The target was a STAS domain-containing protein from Planctomycetia.

Target sequence: MSRIVVYLEQQAQRADVVFRLHKVTQKSLEELRTSLATNAPVIELDLFNSDYDFNAGLLRKVMATLGELSIDSRIYELPEGETIDTCTFLDKCQISTEVLANILNEADAEFDRQQGE

Starting binder sequence: SASEEAKEEYAQQLYQLLQGMLEEAIEEGQITEEQADAARDKFEEKVRTGPISPATVIQIVPEAIAQ

Predicted complex (target, then binder):
Amino acid sequence: MSRIVVYLEQQAQRADVVFRLHKVTQKSLEELRTSLATNAPVIELDLFNSDYDFNAGLLRKVMATLGELSIDSRIYELPEGETIDTCTFLDKCQISTEVLANILNEADAEFDRQQGE
Amino acid sequence: SASEEAKEEYAQQLYQLLQGMLEEAIEEGQITEEQADAARDKFEEKVRTGPISPATVIQIVPEAIAQ
């Protein structure tokens, strides 16, 4: 359904940022440094799959960490089947951290509703 | 319930985004009113079947134009 892609601004190329993201994402320090240096995403995942609880928790932790560090991010929510490279309406897919939180909150509520909890 | 009311309120917010995009597409001659009605129906179906998000809305309008 939705693919979430998170980039950080170039000013995030700091050792403290890389270390904190290493702890949260479990990506290696080298991988994170390379992603930041080449403007590759630090997060790229399909949100709505069997690992939703893990995916949502990861996104919430990453966003909280970036907020604590005052690091700006660039977040995209892509429709199923689209990638950064294929999407011809990418500028419309950019979302804020608040919108991301709303997406996660709605998904939590919908899955609870479907489970009758 | 509170969960159902929350989804309905969120769906209304997303529906307003959809309405703005459809009105623009009609004004620019990219779709007809009938195509816009079909897009609204598709949105309502997606609301009934699972989680919705801005991506739900943003996908619908380009698909309508491609038809």

All structures and effects described here were predicted by computation, and none was measured experimentally.

## Design 1: Ser3Glu/Gln35Lys/Gln59Asp

In the starting binder, Ser3 in helix 1 hydrogen-bonded to the target's Arg113, Gln59 in helix 3 rested against the target's Pro79, and Gln35 in helix 2 had no stable contact. The design was predicted to bind far worse than the start. It could not be placed reliably on the target. Asp59 may have brought negative charge too near the target's Glu80, but no change was isolated.

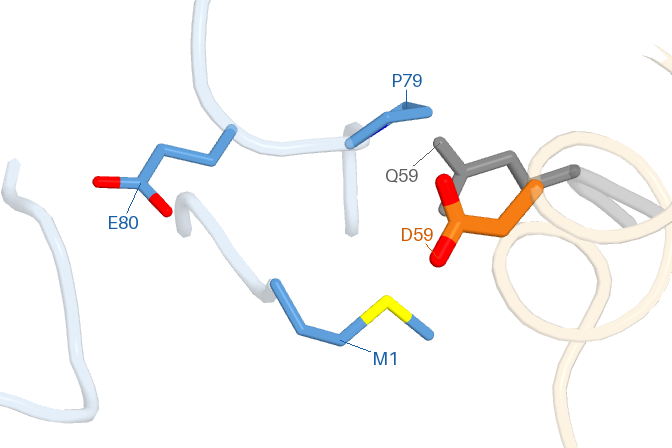
Gln59Asp near the target's Pro79 and Glu80, with the old side chain gray, the new one orange and target residues blue. Each close-up shows one of several predicted models, with close polar atoms joined by dashes; the description keeps to bonds found in a majority of the models.

## Design 2: Gly50Leu/Pro54Ile

The binder's loop residue Gly50 grazed the target's Glu110 and Gln114, while Pro54, at the start of helix 3, lay against the target's Val99 and Ile103. The pair underperformed the start in silico, and its position on the target was uncertain. Glycine permits unusual turns and proline restrains the backbone, so either replacement could have reshaped this segment.

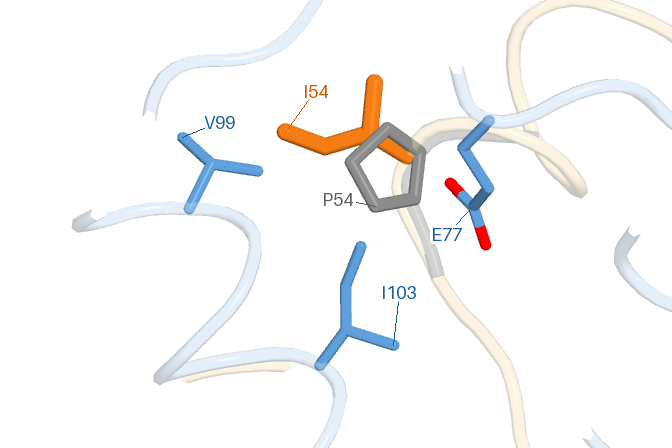
Pro54Ile, overlaid on the earlier pose, with the target's Glu77, Val99 and Ile103.

## Design 3: Tyr10Leu

Tyr10, in the binder's helix 1, leaned against Glu106 on a target helix. Replacing it with leucine was predicted to be strongly deleterious. No dependable complex emerged. Leucine is hydrophobic but shorter and branched, suggesting that the reach or flat face of the ring mattered.

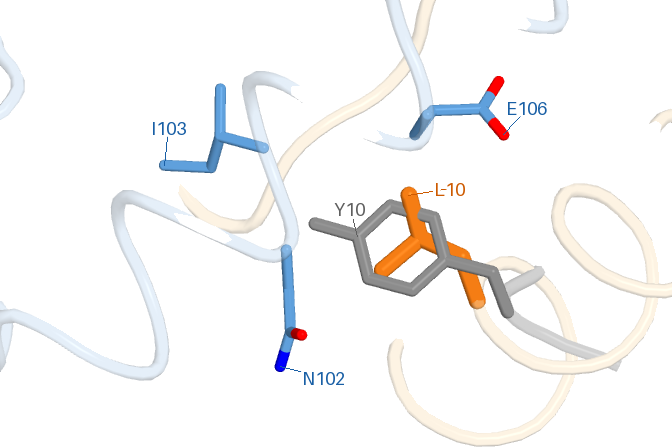
Tyr10Leu, overlaid on the earlier pose, with the target's Asn102, Ile103 and Glu106.

## Design 4: Tyr10Lys/Pro51Ala

Besides Tyr10 at the target's Glu106, this design changed the binder's loop residue Pro51, which nestled among the target's Phe48, Ala107, Glu110 and Phe111. Together the changes were predicted to be very harmful, leaving the binding mode unresolved. Lysine could in principle pair with glutamate, but any such benefit apparently did not offset removing both rings.

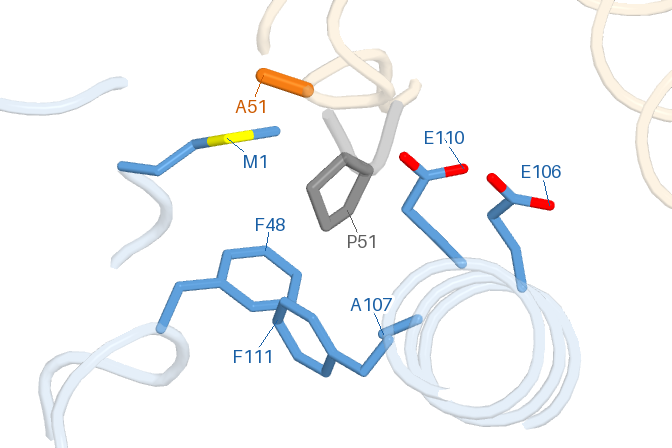
Pro51Ala, overlaid on the earlier pose, with the target's Phe48, Ala107, Glu110 and Phe111.

## Design 5: Ser3Asp/Thr49Asn/Pro51Ala

The binder's Ser3 bonded to the target's Arg113, Thr49 at the end of helix 2 brushed the target's Gln114, and Pro51 met the patch around the target's Phe48. This design fell far below the start in silico, without a trustworthy placement. Pro51Ala was shared with design 4 and may have loosened the loop, although it was never tested alone.

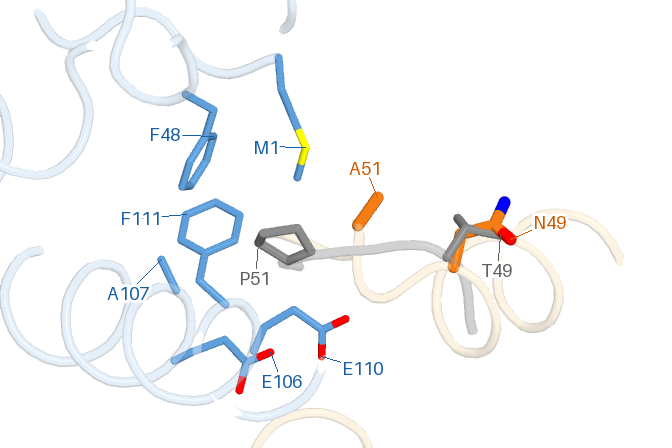
Pro51Ala and Thr49Asn, overlaid on the earlier pose, with the target's Phe48, Ala107, Glu110 and Phe111.

## Design 6: Pro54His

The binder's Pro54 covered the target's hydrophobic Val99 and Ile103. With histidine there, the design was predicted to bind worse than the start, and its contacts could not be assigned with confidence. A compact, nonpolar ring probably suited both this surface and the first turn of a helix better than a larger, polar one.

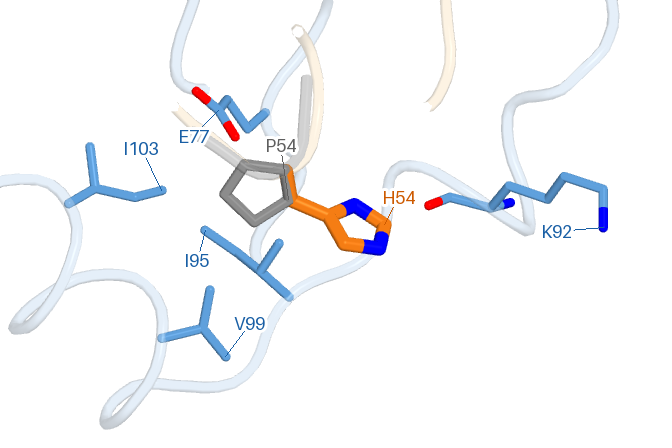
Pro54His with the target's Ile95, Val99 and Ile103.

## Design 7: Pro51Val/Ile52Tyr/Pro62Trp

In the binder's loop, Pro51 adjoined the target's Phe48 and Phe111, and Ile52 touched the target's Glu106. Pro62 in helix 3 met the target's Phe89. The combination underperformed the start by a wide margin in silico. No convincing arrangement was found. The larger side chains may have crowded the interface, but their effects could not be separated.

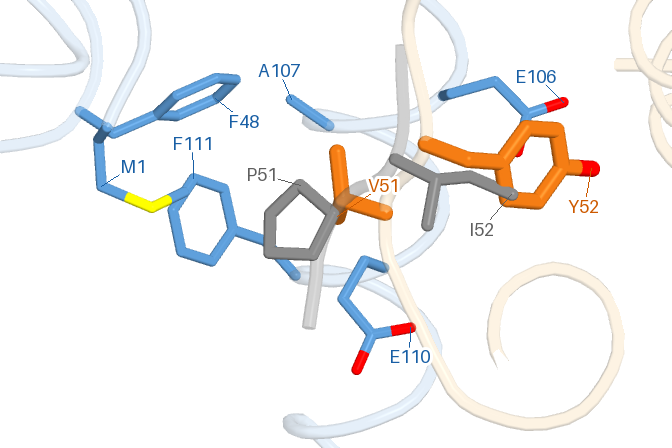
Pro51Val and Ile52Tyr with the target's Phe48, Glu106, Glu110 and Phe111.

## Design 8: Pro62Lys

The binder's Pro62 sat within helix 3, touching Phe89 on a target loop. Lysine was predicted to be highly beneficial, and this became the best design so far. Lys62 lay along the target's Glu82 and formed a salt bridge with it, while the binder's Met21 gained contact with Phe89. The longer side chain probably helped by reaching Glu82. Removing a proline, which cannot donate a backbone hydrogen bond, may also have regularized the helix.

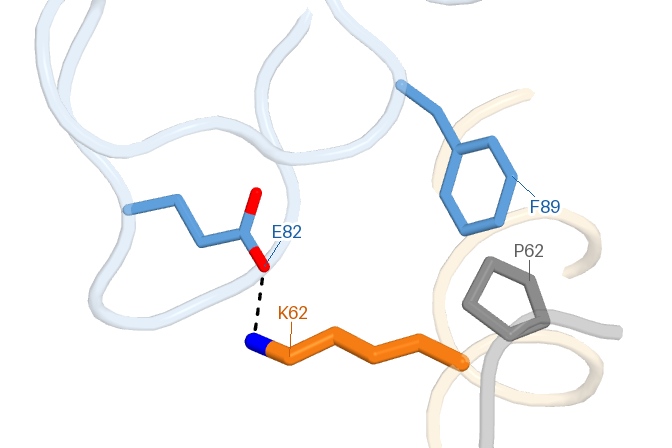
Pro62Lys with the target's Glu82 and Phe89.

## Design 9: Glu24Tyr/Pro54Thr/Lys62Phe

With Lys62 carried forward, the binder's Glu24 in helix 1 skimmed the target's Lys92, Pro54 touched the target's Ile103, and Lys62 paired with the target's Glu82. The design was predicted to bind much worse than design 8, with no well-defined orientation. Phenylalanine could not keep the salt bridge and threonine removed the helix-starting proline; either may have contributed.

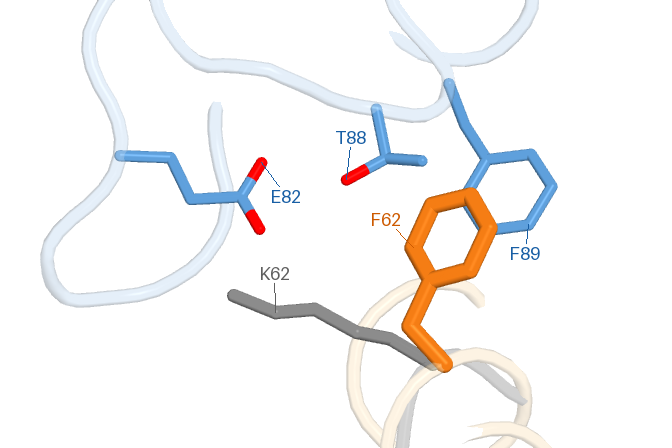
Lys62Phe, overlaid on the earlier pose, with the target's Glu82, Thr88 and Phe89.

## Design 10: Tyr10Asp/Glu24Ser

In design 8, the binder's Tyr10 spanned the target's Asn102 and Glu106, and Glu24 had only marginal contact with the target's Lys92. Changing both was predicted to be severely deleterious. The model did not settle on a reliable complex. Aspartate removed the ring and would put negative charge near Glu106, a plausible cause, though serine may have added to the loss.

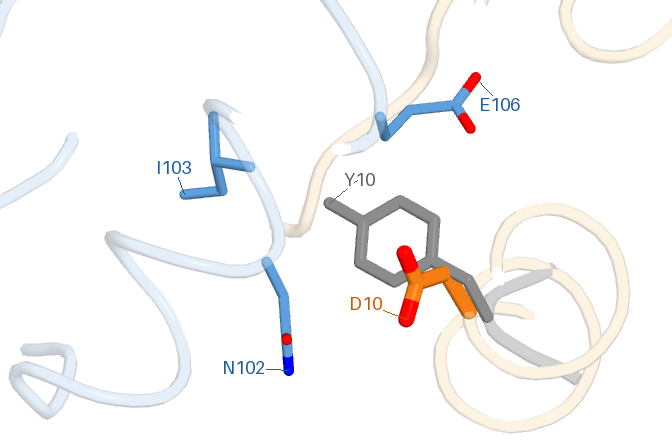
Tyr10Asp, overlaid on the earlier pose, with the target's Asn102, Ile103 and Glu106.

## Design 11: Tyr10Phe/Lys62Met

The binder's Tyr10 contacted the target's Asn102 and Glu106, and Lys62 was salt-bridged to the target's Glu82. The pair outperformed design 8 in silico and was carried forward. Phe10 kept the tyrosine's contacts and added the target's Ile103, while Met62 touched both Glu82 and the target's Phe89. The binder's Ile52 regained contact with Glu106, and its Lys7 exchanged a salt bridge to Glu106 for contact with the target's Ala109.

Better nonpolar packing may explain the gain, though neither change could be credited alone. Neither the hydroxyl at position 10 nor the charge at 62 appeared essential.

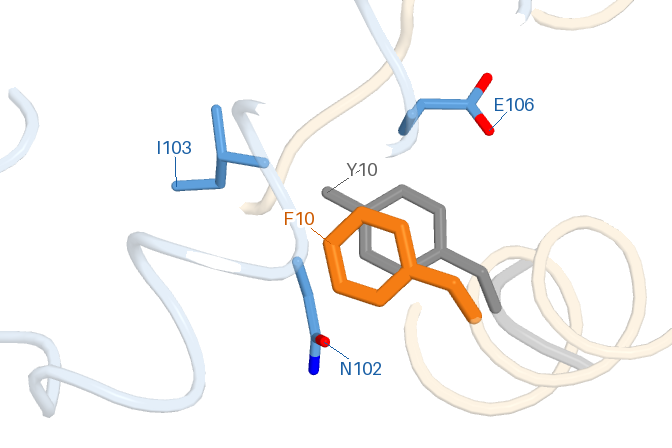
Tyr10Phe with the target's Asn102, Ile103 and Glu106.

## Design 12: Ala55Val

Ala55, early in the binder's helix 3, sat against Glu77 on a target strand and hydrogen-bonded to it through the backbone. Valine was predicted to be very harmful relative to design 11. Val55 kept the bond and also reached the target's Leu78 and Pro79. However, the binder's Pro51 shifted from the target's Phe48 and Ala107 toward Glu106, and its Lys7 left the target's Ala109. The branched side chain may have wedged the binder out of its close fit.

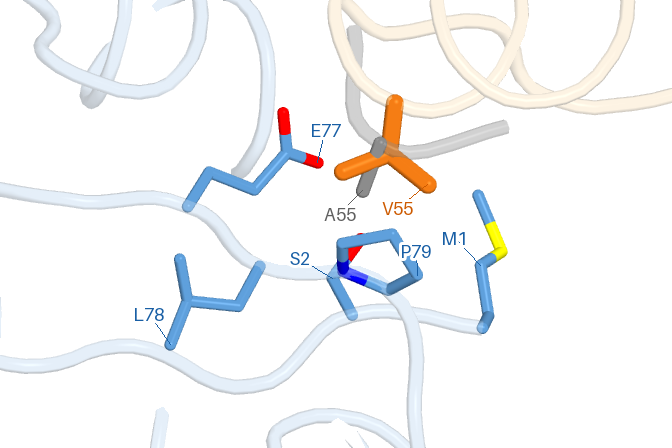
Ala55Val with the target's Glu77, Leu78 and Pro79.

## Design 13: Ile52Lys/Ser53Arg/Met62Ile

In the binder's loop, Ile52 touched the target's Glu106, and Ser53 hydrogen-bonded to the target's Glu77 beside Ile103. Met62 spanned the target's Glu82 and Phe89. The design was predicted to bind far worse than design 11.

Lys52 made a backbone hydrogen bond to Glu106. Arg53 formed a salt bridge with Glu77 and reached the target's Ser2 and Phe48, while Ile62 traded Glu82 for the target's Pro79. Meanwhile the binder's Phe10 lost Glu106 and its Pro51 lost Phe48. The new polar contacts may have come at the expense of the existing fit.

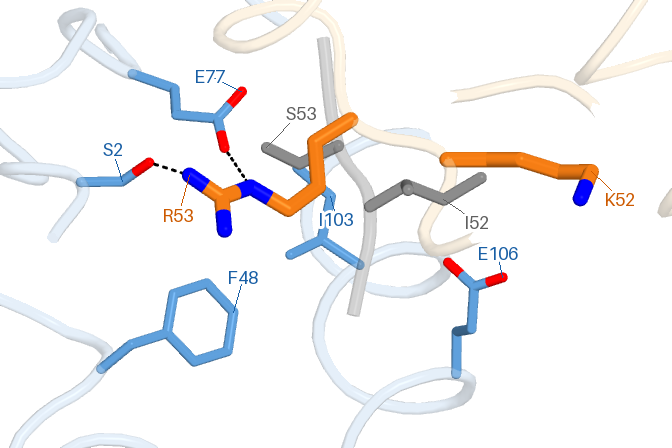
Ser53Arg and Ile52Lys with the target's Ser2, Phe48, Glu77, Ile103 and Glu106.

## Design 14: Ala55Val/Ile58Val

In the binder's helix 3, Ala55 adjoined the target's Glu77, and Ile58 lay among the target's Pro79, Phe89, Lys92 and Cys93. The pair greatly underperformed design 11 in silico. Val55 again reached the target's Leu78 and Pro79, Val58 kept only Lys92 and Cys93, and the binder's Pro51 lost the target's Ala107 and Phe111. Ala55Val alone had caused a large loss, so this result said little about Val58.

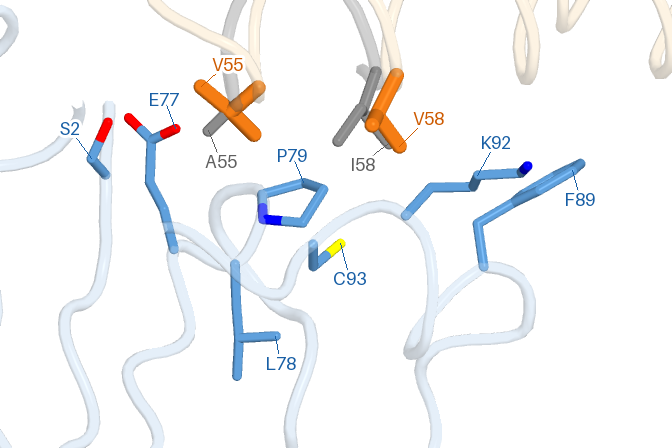
Ala55Val and Ile58Val with the target's Glu77, Leu78, Pro79, Phe89, Lys92 and Cys93.

## Design 15: Ser3Arg/Lys7His/Ile58Val

In design 11, the binder's Ser3 had no persistent contact, and Lys7 touched the target's Ala109 close to the like-charged Arg113. Ile58 occupied the site around the target's Cys93. These changes were predicted to be helpful, giving a new best design so far.

Arg3 lay along the target's Ala109 and formed a salt bridge with Asp112. His7 hydrogen-bonded to the target's Glu106, and Val58 kept the isoleucine's contacts except Phe89. The binder's Phe10 gained the target's Val99, and its Ile52 gained a backbone bond to Glu106, although Pro51 left the patch around the target's Phe48. Improved charge matching along helix 1 was a plausible reason, but no change was isolated.

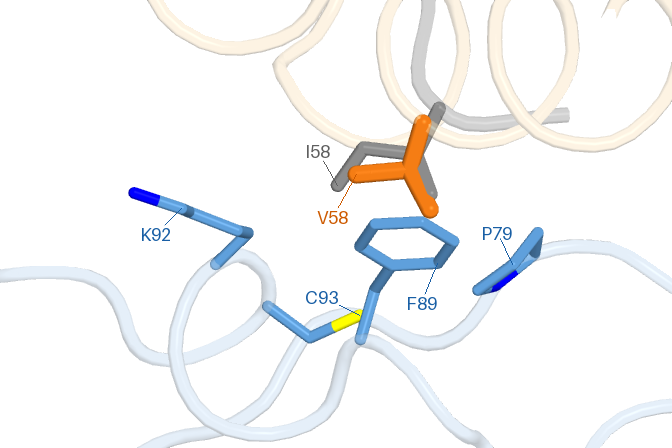
Ile58Val with the target's Pro79, Phe89, Lys92 and Cys93.

## Design 16: Phe10His

The binder's Phe10 now covered the target's Val99, Asn102 and Glu106. Compared with design 15, histidine was predicted to be strongly deleterious. His10 retained only Glu106, and the binder's Ile52 lost both its packing and its backbone bond to that residue. The smaller, more polar ring probably covered this surface too poorly to hold the neighboring loop in place.

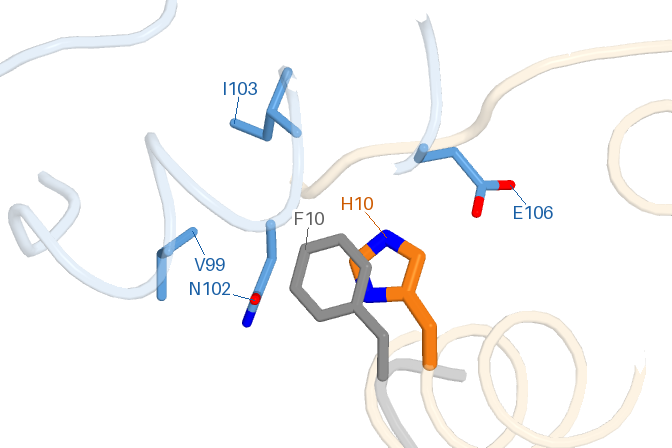
Phe10His with the target's Val99, Asn102, Ile103 and Glu106.

## Design 17: Phe10Tyr/Glu24His/Pro51Ala

In design 15, the binder's Phe10 reached the target's Val99, Glu24 formed a salt bridge with the target's Lys92, and Pro51 touched the target's Glu106 and Glu110. Predicted binding became much worse. Tyr10 lost Val99, His24 had no stable partner, and Ala51 kept only Glu110. The binder's Arg3 also disengaged from the target's Asp112. Tyrosine had served in earlier designs, so the other changes seemed likelier causes, though this remained unresolved.

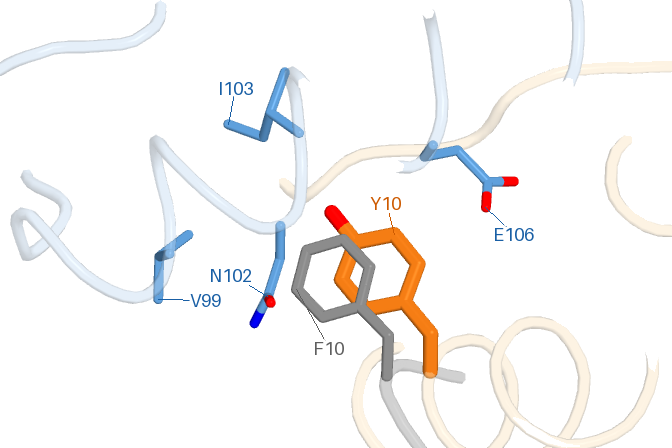
Phe10Tyr with the target's Val99, Asn102, Ile103 and Glu106.

## Design 18: His7Arg/Ser53Tyr

The binder's His7 hydrogen-bonded to the target's Glu106, and Ser53 did so to the target's Glu77. This pair underperformed design 15 in silico. Arg7 formed a salt bridge with Glu106, and Tyr53 spread across the target's Phe48, Ile103, Glu106 and Ala107 but lost the Glu77 bond. The binder's Arg3 no longer reached the target's Ala109 or Asp112. These losses may have outweighed the added packing.

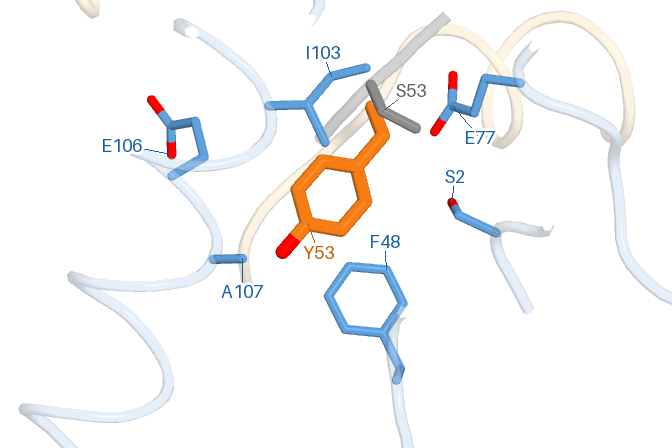
Ser53Tyr with the target's Phe48, Glu77, Ile103, Glu106 and Ala107.

## Overall best design and target preferences

Design 15 was the best overall and was predicted to bind far better than the start, with a confidently modelled interface. It carried Ser3Arg/Lys7His/Tyr10Phe/Ile58Val/Pro62Met.

Final binder sequence: SAREEAHEEFAQQLYQLLQGMLEEAIEEGQITEEQADAARDKFEEKVRTGPISPATVVQIVMEAIAQ

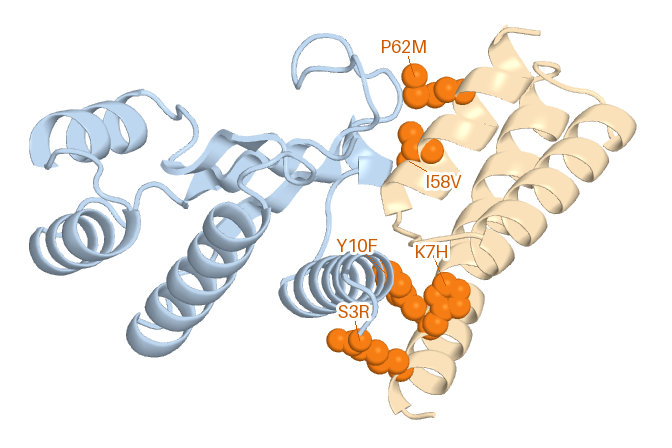
The final complex, with the target pale blue, the binder pale orange and side chains that differ from the start as orange spheres.

Along binder helix 1, the predictions favored phenylalanine, or else tyrosine, at position 10 over the target's Val99, Asn102 and Glu106. Arg3 facing the target's Asp112, His7 facing Glu106 and Glu24 facing Lys92 supplied complementary polar contacts, although none was tested alone.

In the binder's loop and early helix 3, they favored keeping Pro51, Ile52 and Ser53, with proline at 54 against the target's Val99 and Ile103 and a small alanine at 55. Ser53 and the Ala55 backbone both bonded to the target's Glu77. Farther along, valine or isoleucine fitted position 58 near the target's Cys93. Position 62 suited a long, flexible methionine or lysine that reached the target's Glu82, while the binder's Met21, Met62 and Ile65 covered the target's Phe89.

Single changes argued against leucine or histidine at binder position 10, histidine at 54, valine at 55 and keeping proline at 62. Combined changes also cautioned against charge at 10, replacing Pro51 and enlarging Ser53. Overall, the predictions disfavored bulk that added local contacts while disturbing the fit elsewhere.